The binder covers a surface of a DUF11 domain-containing protein from Cyanophyceae made up of the target's N-terminal strand, the loop that follows it and the next strand. In the starting design, a 72-residue minibinder, strand 3 pairs with the first of these target strands and strand 1 with the second. All structures and binding outcomes described here are computed, and none is measured.

Target sequence: MIRYRLTGQNQGKAGARKLALTQPVPQGTAYVLNSVEGQGTQAKFSIDGGKTFVANPTVTVKSADGQVATRPAPANAYTHVKWQFDQPIGANQQVNVAYQVEVK

Starting binder: DDADRTFRLVVPLTIELQPPGGPLLTFRRTVTRIVPVYVRRVIIRIRVRVPVNPDEPVVIEIHVIVDIEPDN

Co-folded model of the target and the binder:
Amino acid sequence: MIRYRLTGQNQGKAGARKLALTQPVPQGTAYVLNSVEGQGTQAKFSIDGGKTFVANPTVTVKSADGQVATRPAPANAYTHVKWQFDQPIGANQQVNVAYQVEVK
Amino acid sequence: DDADRTFRLVVPLTIELQPPGGPLLTFRRTVTRIVPVYVRRVIIRIRVRVPVNPDEPVVIEIHVIVDIEPDN
């Protein structure tokens, strides 16, 4: 298991609005469900190689009778983790976010 | 033997931010480190400088720190 921690600081004198940090899930690893941390953020995820980001990814599964159902995406489908900050990050403000992966 | 094995840790990162009075900017960085296979923590330290003067560039610095967890 590997923990990724991203720490940030705005060392300028003006605020950063709409700050977002995005990291792909490293090759050879799988995202650990519910491991994302980030006070003051909304976590969003991609399961399509970074093309779209949503809070609760789902997949379509075909049941035995051919019916199509929507289920939460499995951990191994996650391709990217994104943190969208709720507020501007002002001068000298620090941020801290994290997530975990398992080595396959 | 396997205890001395290393690998190339590739750490890509996308940073989006909007300075006052400016457009949304996107920065893409990749940092690569040679690390032991027993790595347990990766710390990515991001320092941004958003200037008051919109004619000055936003500066991004990224440092990757790799911690190998102790023997338990």

Each candidate carries one or more replacements in the incumbent, the best binder so far.

With V10T, the predicted association with the target seems to hold. Neither valine nor threonine makes a lasting target contact at this strand 1 position, and the starting design remains the incumbent.

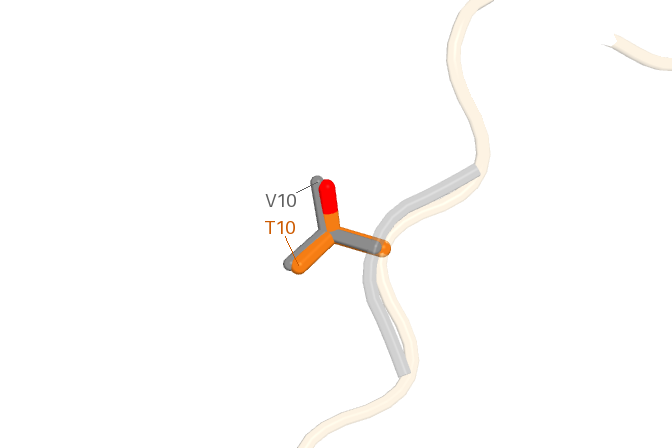
V10T, with no target residue near enough to draw; close-ups show old side chains in gray, new ones in orange and target residues in blue. Dashes in these pictures mark polar contacts in a single prediction; only those that persist from model to model count as bonds in the text.

The computed effect of E16D+V50R on binding is strongly unfavorable. On strand 1, the shorter aspartate keeps the backbone hydrogen bond to target A20 and the salt bridge to target K82 but stops packing against A20. On strand 3, arginine loses all of valine's contacts with target N10, K13, A14 and A16, perhaps because it is too long for that site. The binder shifts and loses contacts with target R3 and Y4, although neither replacement can be blamed alone.

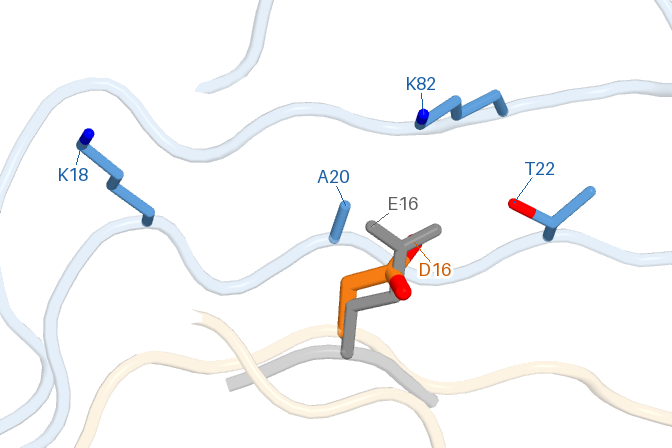
E16D beside target K18, A20, T22 and K82.

Compared with the incumbent, V48T+D67E produces tighter predicted binding. V48 on strand 3 pairs with the backbone of target Q9 and Q11 and rests against N10, whereas T48 has no stable contact. Position 67 on strand 4, previously unengaged, gains a backbone hydrogen bond and a salt bridge to target R3. The pose changes so that strand 4 runs along the target's first strand, with binder P57 bonding to target K13 and binder L13 reaching target L6. Both replacements are carried forward, their separate roles unresolved.

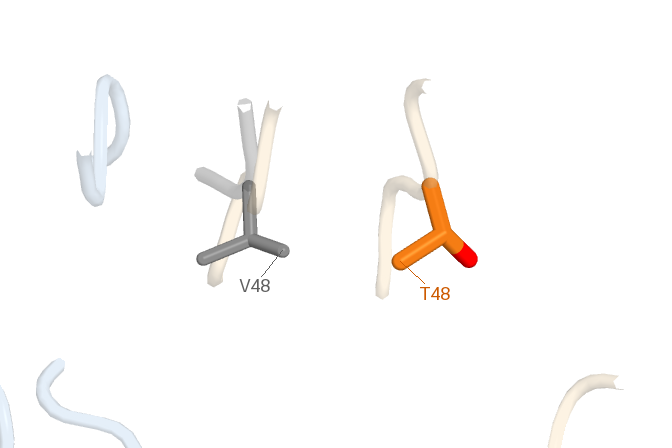
V48T, with the old binder laid onto the new pose and no target residue near enough to draw.

The L13R+I15M candidate is modelled to bind far less tightly than the incumbent. L13 and I15 on strand 1 lie against target L6 and L21, respectively, and after replacement the binder cannot be placed reliably. A charge in this hydrophobic patch is a plausible cause, but the methionine may also contribute.

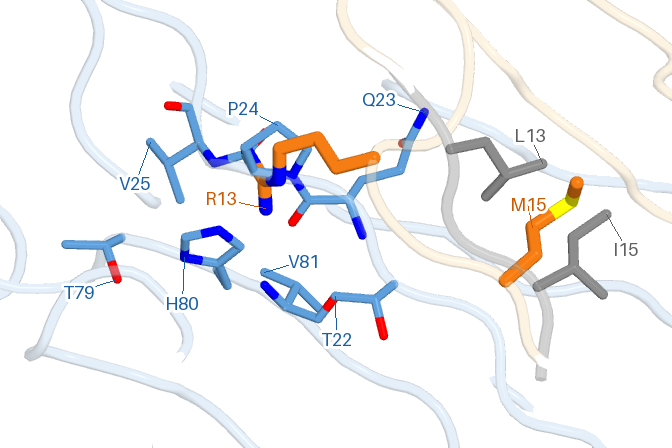
L13R+I15M laid onto the incumbent's pose, near target T22, Q23, P24 and V81.

The E16K+I60F candidate is expected to bind less strongly. Lysine keeps the backbone bond to target A20 but loses the packing there and the salt bridge to target K82, whose charge it now shares. On strand 4, phenylalanine extends isoleucine's contact with target N10 to Q9, A16, L19 and I89. Either the charge reversal outweighs this broader contact or the ring itself fits poorly.

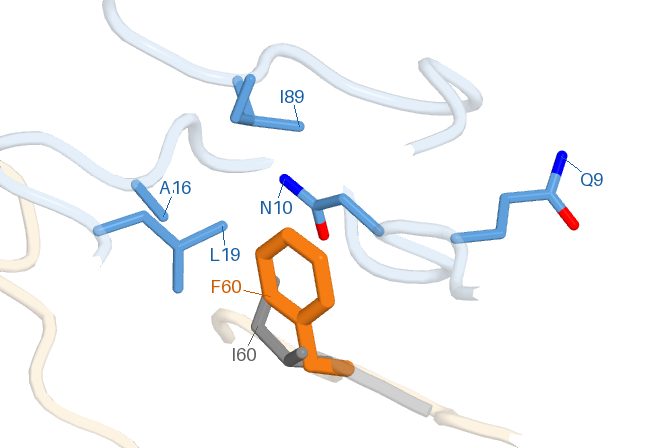
I60F among target Q9, N10, A16, L19 and I89.

With I62N, the modelled association deteriorates sharply. I62 on strand 4 sits against target L6 and L21, and with asparagine no dependable pose emerges. This single replacement suggests that the two leucines need a nonpolar partner, since an amide buried against them would give up water without gaining hydrogen bonds.

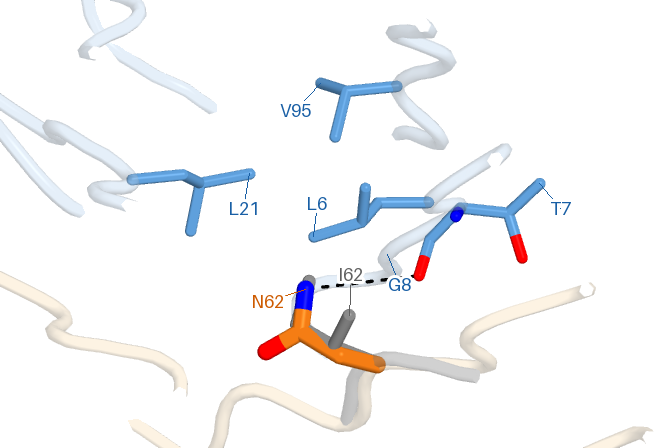
I62N with target L6, T7, G8, L21 and V95.

The predicted effect of V59S+I60Y is strongly unfavorable. On strand 4, serine bonds to the backbone of target Q11 and G12 but loses valine's packing against them and its bond to target N10. Tyrosine reaches beyond N10 to target A16, L19 and I89 and adds hydrogen bonds. Both aromatic replacements at position 60 thus add contacts in poorer candidates, though neither is tested alone.

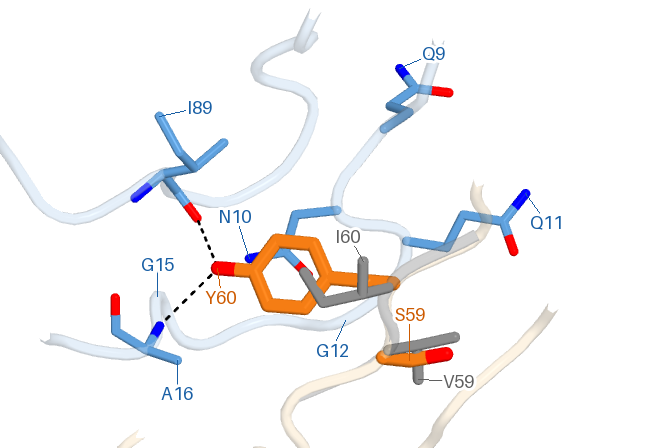
V59S+I60Y near target N10, Q11, G12, A16 and I89.

L17A produces looser computed binding than the incumbent. At this strand 1 position, leucine and alanine both only graze the target loop from A16 to L19, so the contacts do not explain the loss.

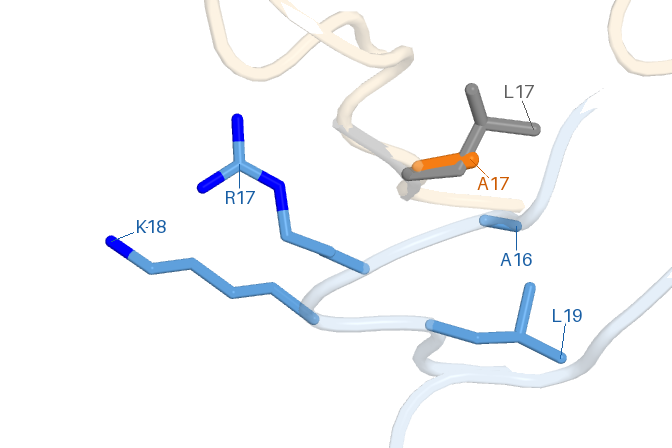
L17A beside target A16, R17, K18 and L19.

The complex with L13F+D55Y is predicted to be less tight than the incumbent's. Phenylalanine keeps leucine's contact with target L6 and adds L21 and Q23, while the previously unengaged loop position 55 just brushes target K13. Binder I62 loses contact with target L21, so the ring may crowd its neighbor, but the tyrosine cannot be ruled out.

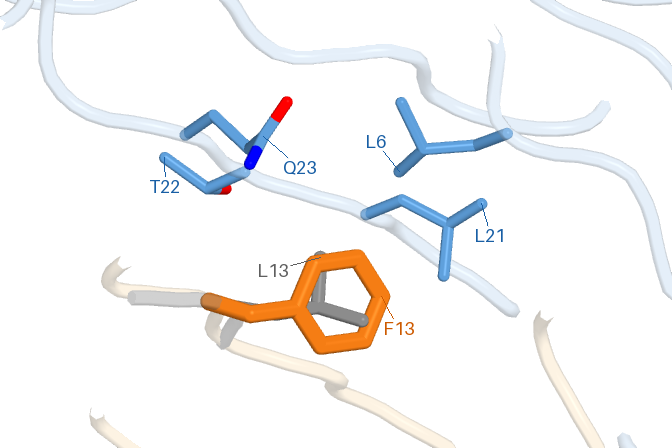
L13F with target L6, L21, T22 and Q23.

The P57E candidate is expected to bind more strongly. Proline and glutamate make the same backbone bonds from strand 4 to target K13 and A14, so the contacts leave the gain unexplained. Glutamate may suit a strand better, or be drawn to the positive charge of K13, although no salt bridge appears. P57E is carried forward.

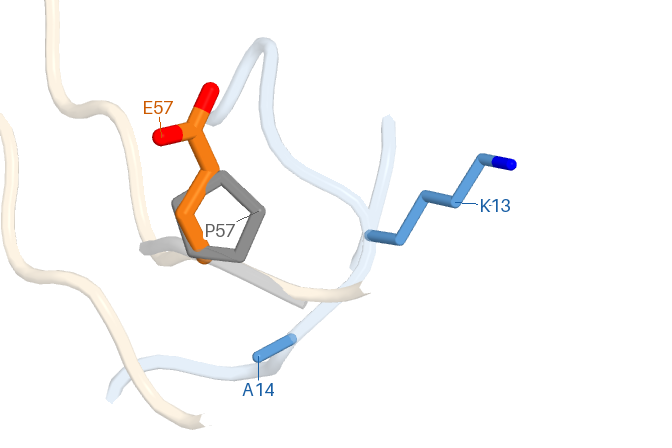
P57E beside target K13 and A14.

With V58M+V59Y, the predicted association weakens greatly. Methionine keeps valine's contacts with target A14 and A16, but tyrosine loses the packing against target Q11 and G12 and the bond to N10. Binder E57 also loses its backbone bonds to the target loop. The larger side chains may keep strand 4 from lying close to this loop.

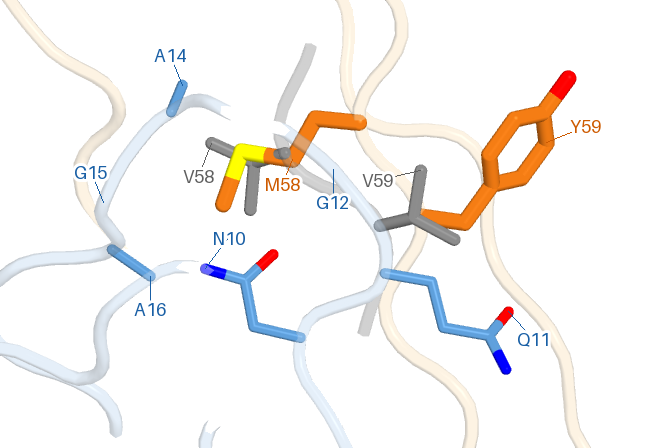
V58M+V59Y near target N10, Q11, G12, A14 and A16.

The computed effect of E67G+I68S is essentially null, and the incumbent stays. E67, which in this incumbent lacks the salt bridge, bonds to target R3 through its backbone, and glycine does the same. Serine gives up isoleucine's packing against target I2, and binder L13 loses contact with target L6. Side chains at this end of strand 4 seem to matter little.

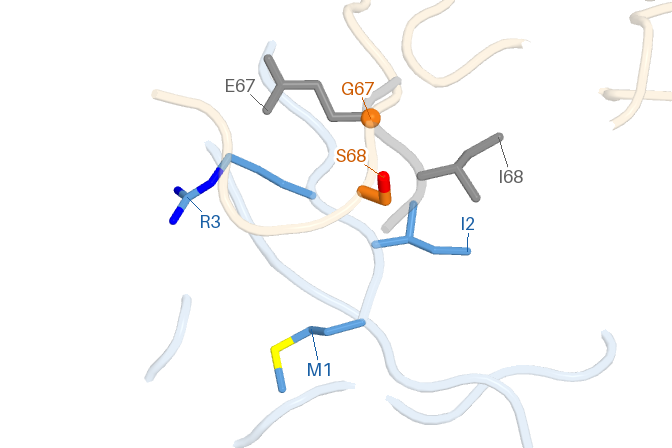
E67G+I68S beside target M1, I2 and R3.

E67D+E69N produces modelled binding about equivalent to the incumbent's and is not retained. Both positions keep their backbone bonds, to target R3 and M1 respectively. Asparagine trades packing against M1 for another hydrogen bond to its backbone, and binder I68 comes away from target I2. The preserved strand pairing probably accounts for the tolerance.

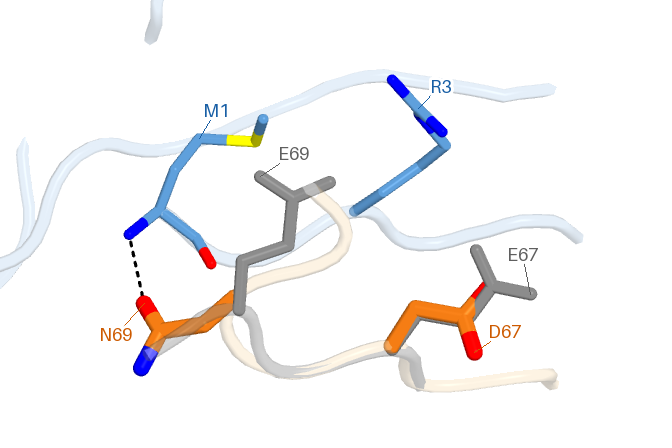
E67D+E69N with target M1 and R3.

The E61D+H63W candidate is predicted to bind about as tightly as the incumbent, which stays. Strand 4 keeps its backbone bonds to target Q9 and T7. Aspartate adds a hydrogen bond to target Q11, while tryptophan finds no new contact despite its size. Binder V58 and I62 lose contact with target A16 and L21, respectively, at no evident net cost.

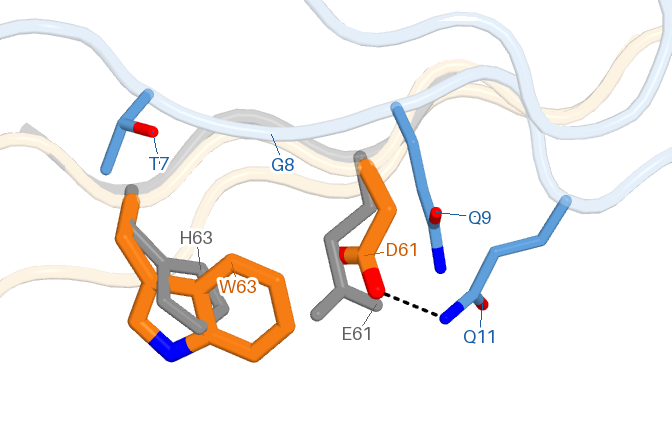
E61D+H63W near target T7, G8, Q9 and Q11.

The L24P+E61D candidate is expected to bind about as strongly and is set aside. Proline removes a marginal contact between a binder loop and target K18. Aspartate again bonds to target Q11, and binder I62 again leaves target L21, changes that are apparently small or offsetting.

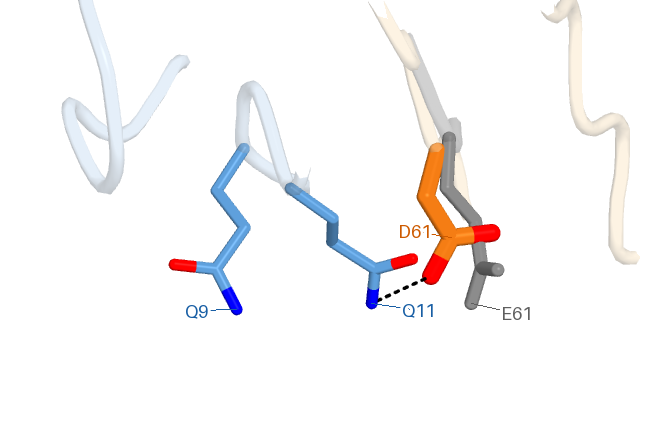
E61D beside target Q9 and Q11.

With R47E, the modelled association seems to hold, and the incumbent is unchanged. Either side chain at this strand 3 position only skims target Q11, which probably explains why reversing the charge matters so little.

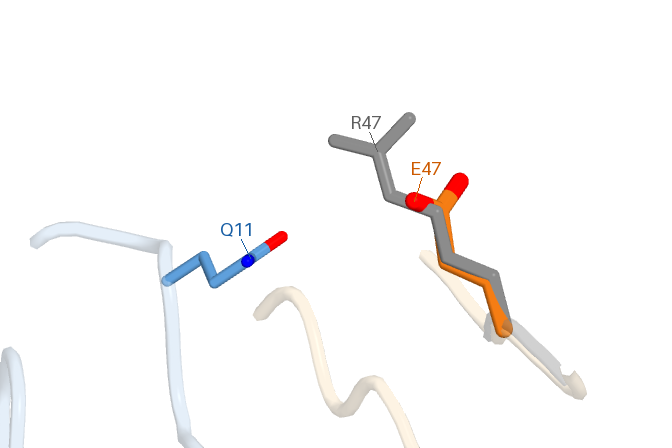
R47E near target Q11.

The predicted effect of E67D alone is about null, so E67 stays. The backbone bond to target R3 persists, and binder E69 picks up a salt bridge with that arginine. Because this restores the starting residue without penalty, it hints that V48T drives the earlier gain, although V48T is never tested alone in the starting design.

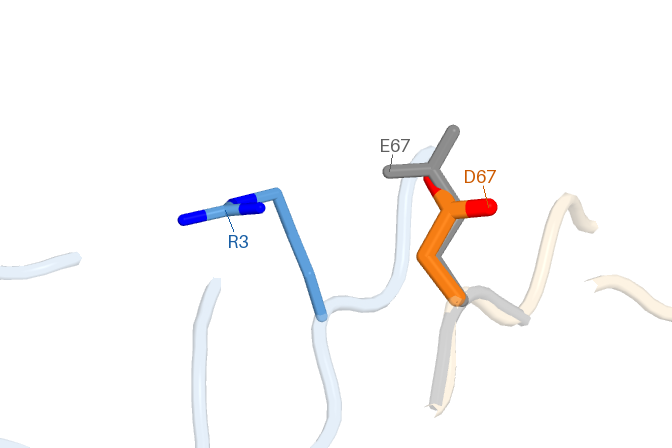
E67D beside target R3.

Compared with the incumbent, V58I+I68F produces roughly equivalent computed binding and is not retained. Isoleucine keeps valine's contacts with target A14 and A16 and adds G15, while phenylalanine rests against target I2 as its predecessor does. Both replacements keep a hydrophobic side chain on a nonpolar surface, a likely reason for the tolerance.

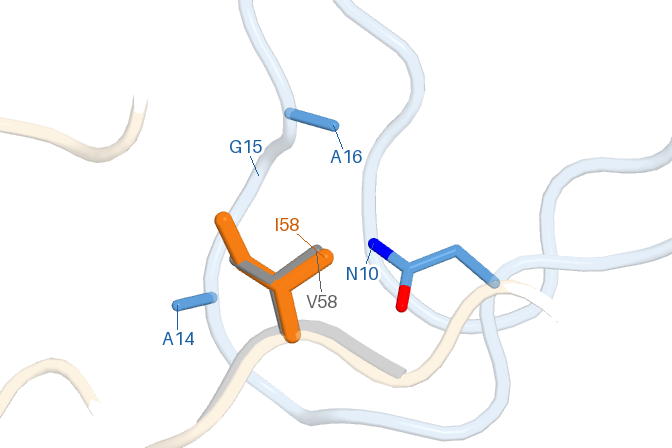
V58I among target N10, A14, G15 and A16.

The best design overall is V48T+P57E+D67E, which has a confidently modelled interface and is predicted to bind far better than the start.

Final binder: DDADRTFRLVVPLTIELQPPGGPLLTFRRTVTRIVPVYVRRVIIRIRTRVPVNPDEEVVIEIHVIVEIEPDN

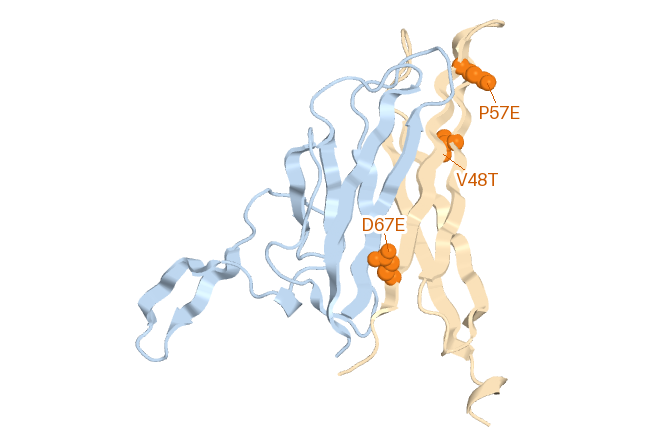
The final complex, with the target in pale blue, the binder in pale orange and the side chains that differ from the start as orange spheres.

The predictions favor a binder that pairs backbone to backbone with both target strands. Binder positions 57 to 69 follow the target from A14 back to M1, while binder T14, E16 and Q18 pair with target T22, A20 and R17. Between these strands, target L6 and L21 are best matched by aliphatic side chains at binder positions 13, 15 and 62, with the clearest evidence for I62. Near the target loop, the models prefer glutamate to proline at binder position 57 and leucine to alanine at 17. Paired replacements suggest keeping compact, branched hydrophobic residues at 58 to 60 and glutamate at 16, opposite target K82.

The predictions argue against polar or charged side chains facing the target's leucines and, less certainly, against aromatic rings at binder positions 13, 59 and 60 or serine at 59. Binder positions 61, 63 and 67 to 69 accept the replacements tried with their backbone pairing intact, and extra contacts alone do not ensure tighter predicted binding.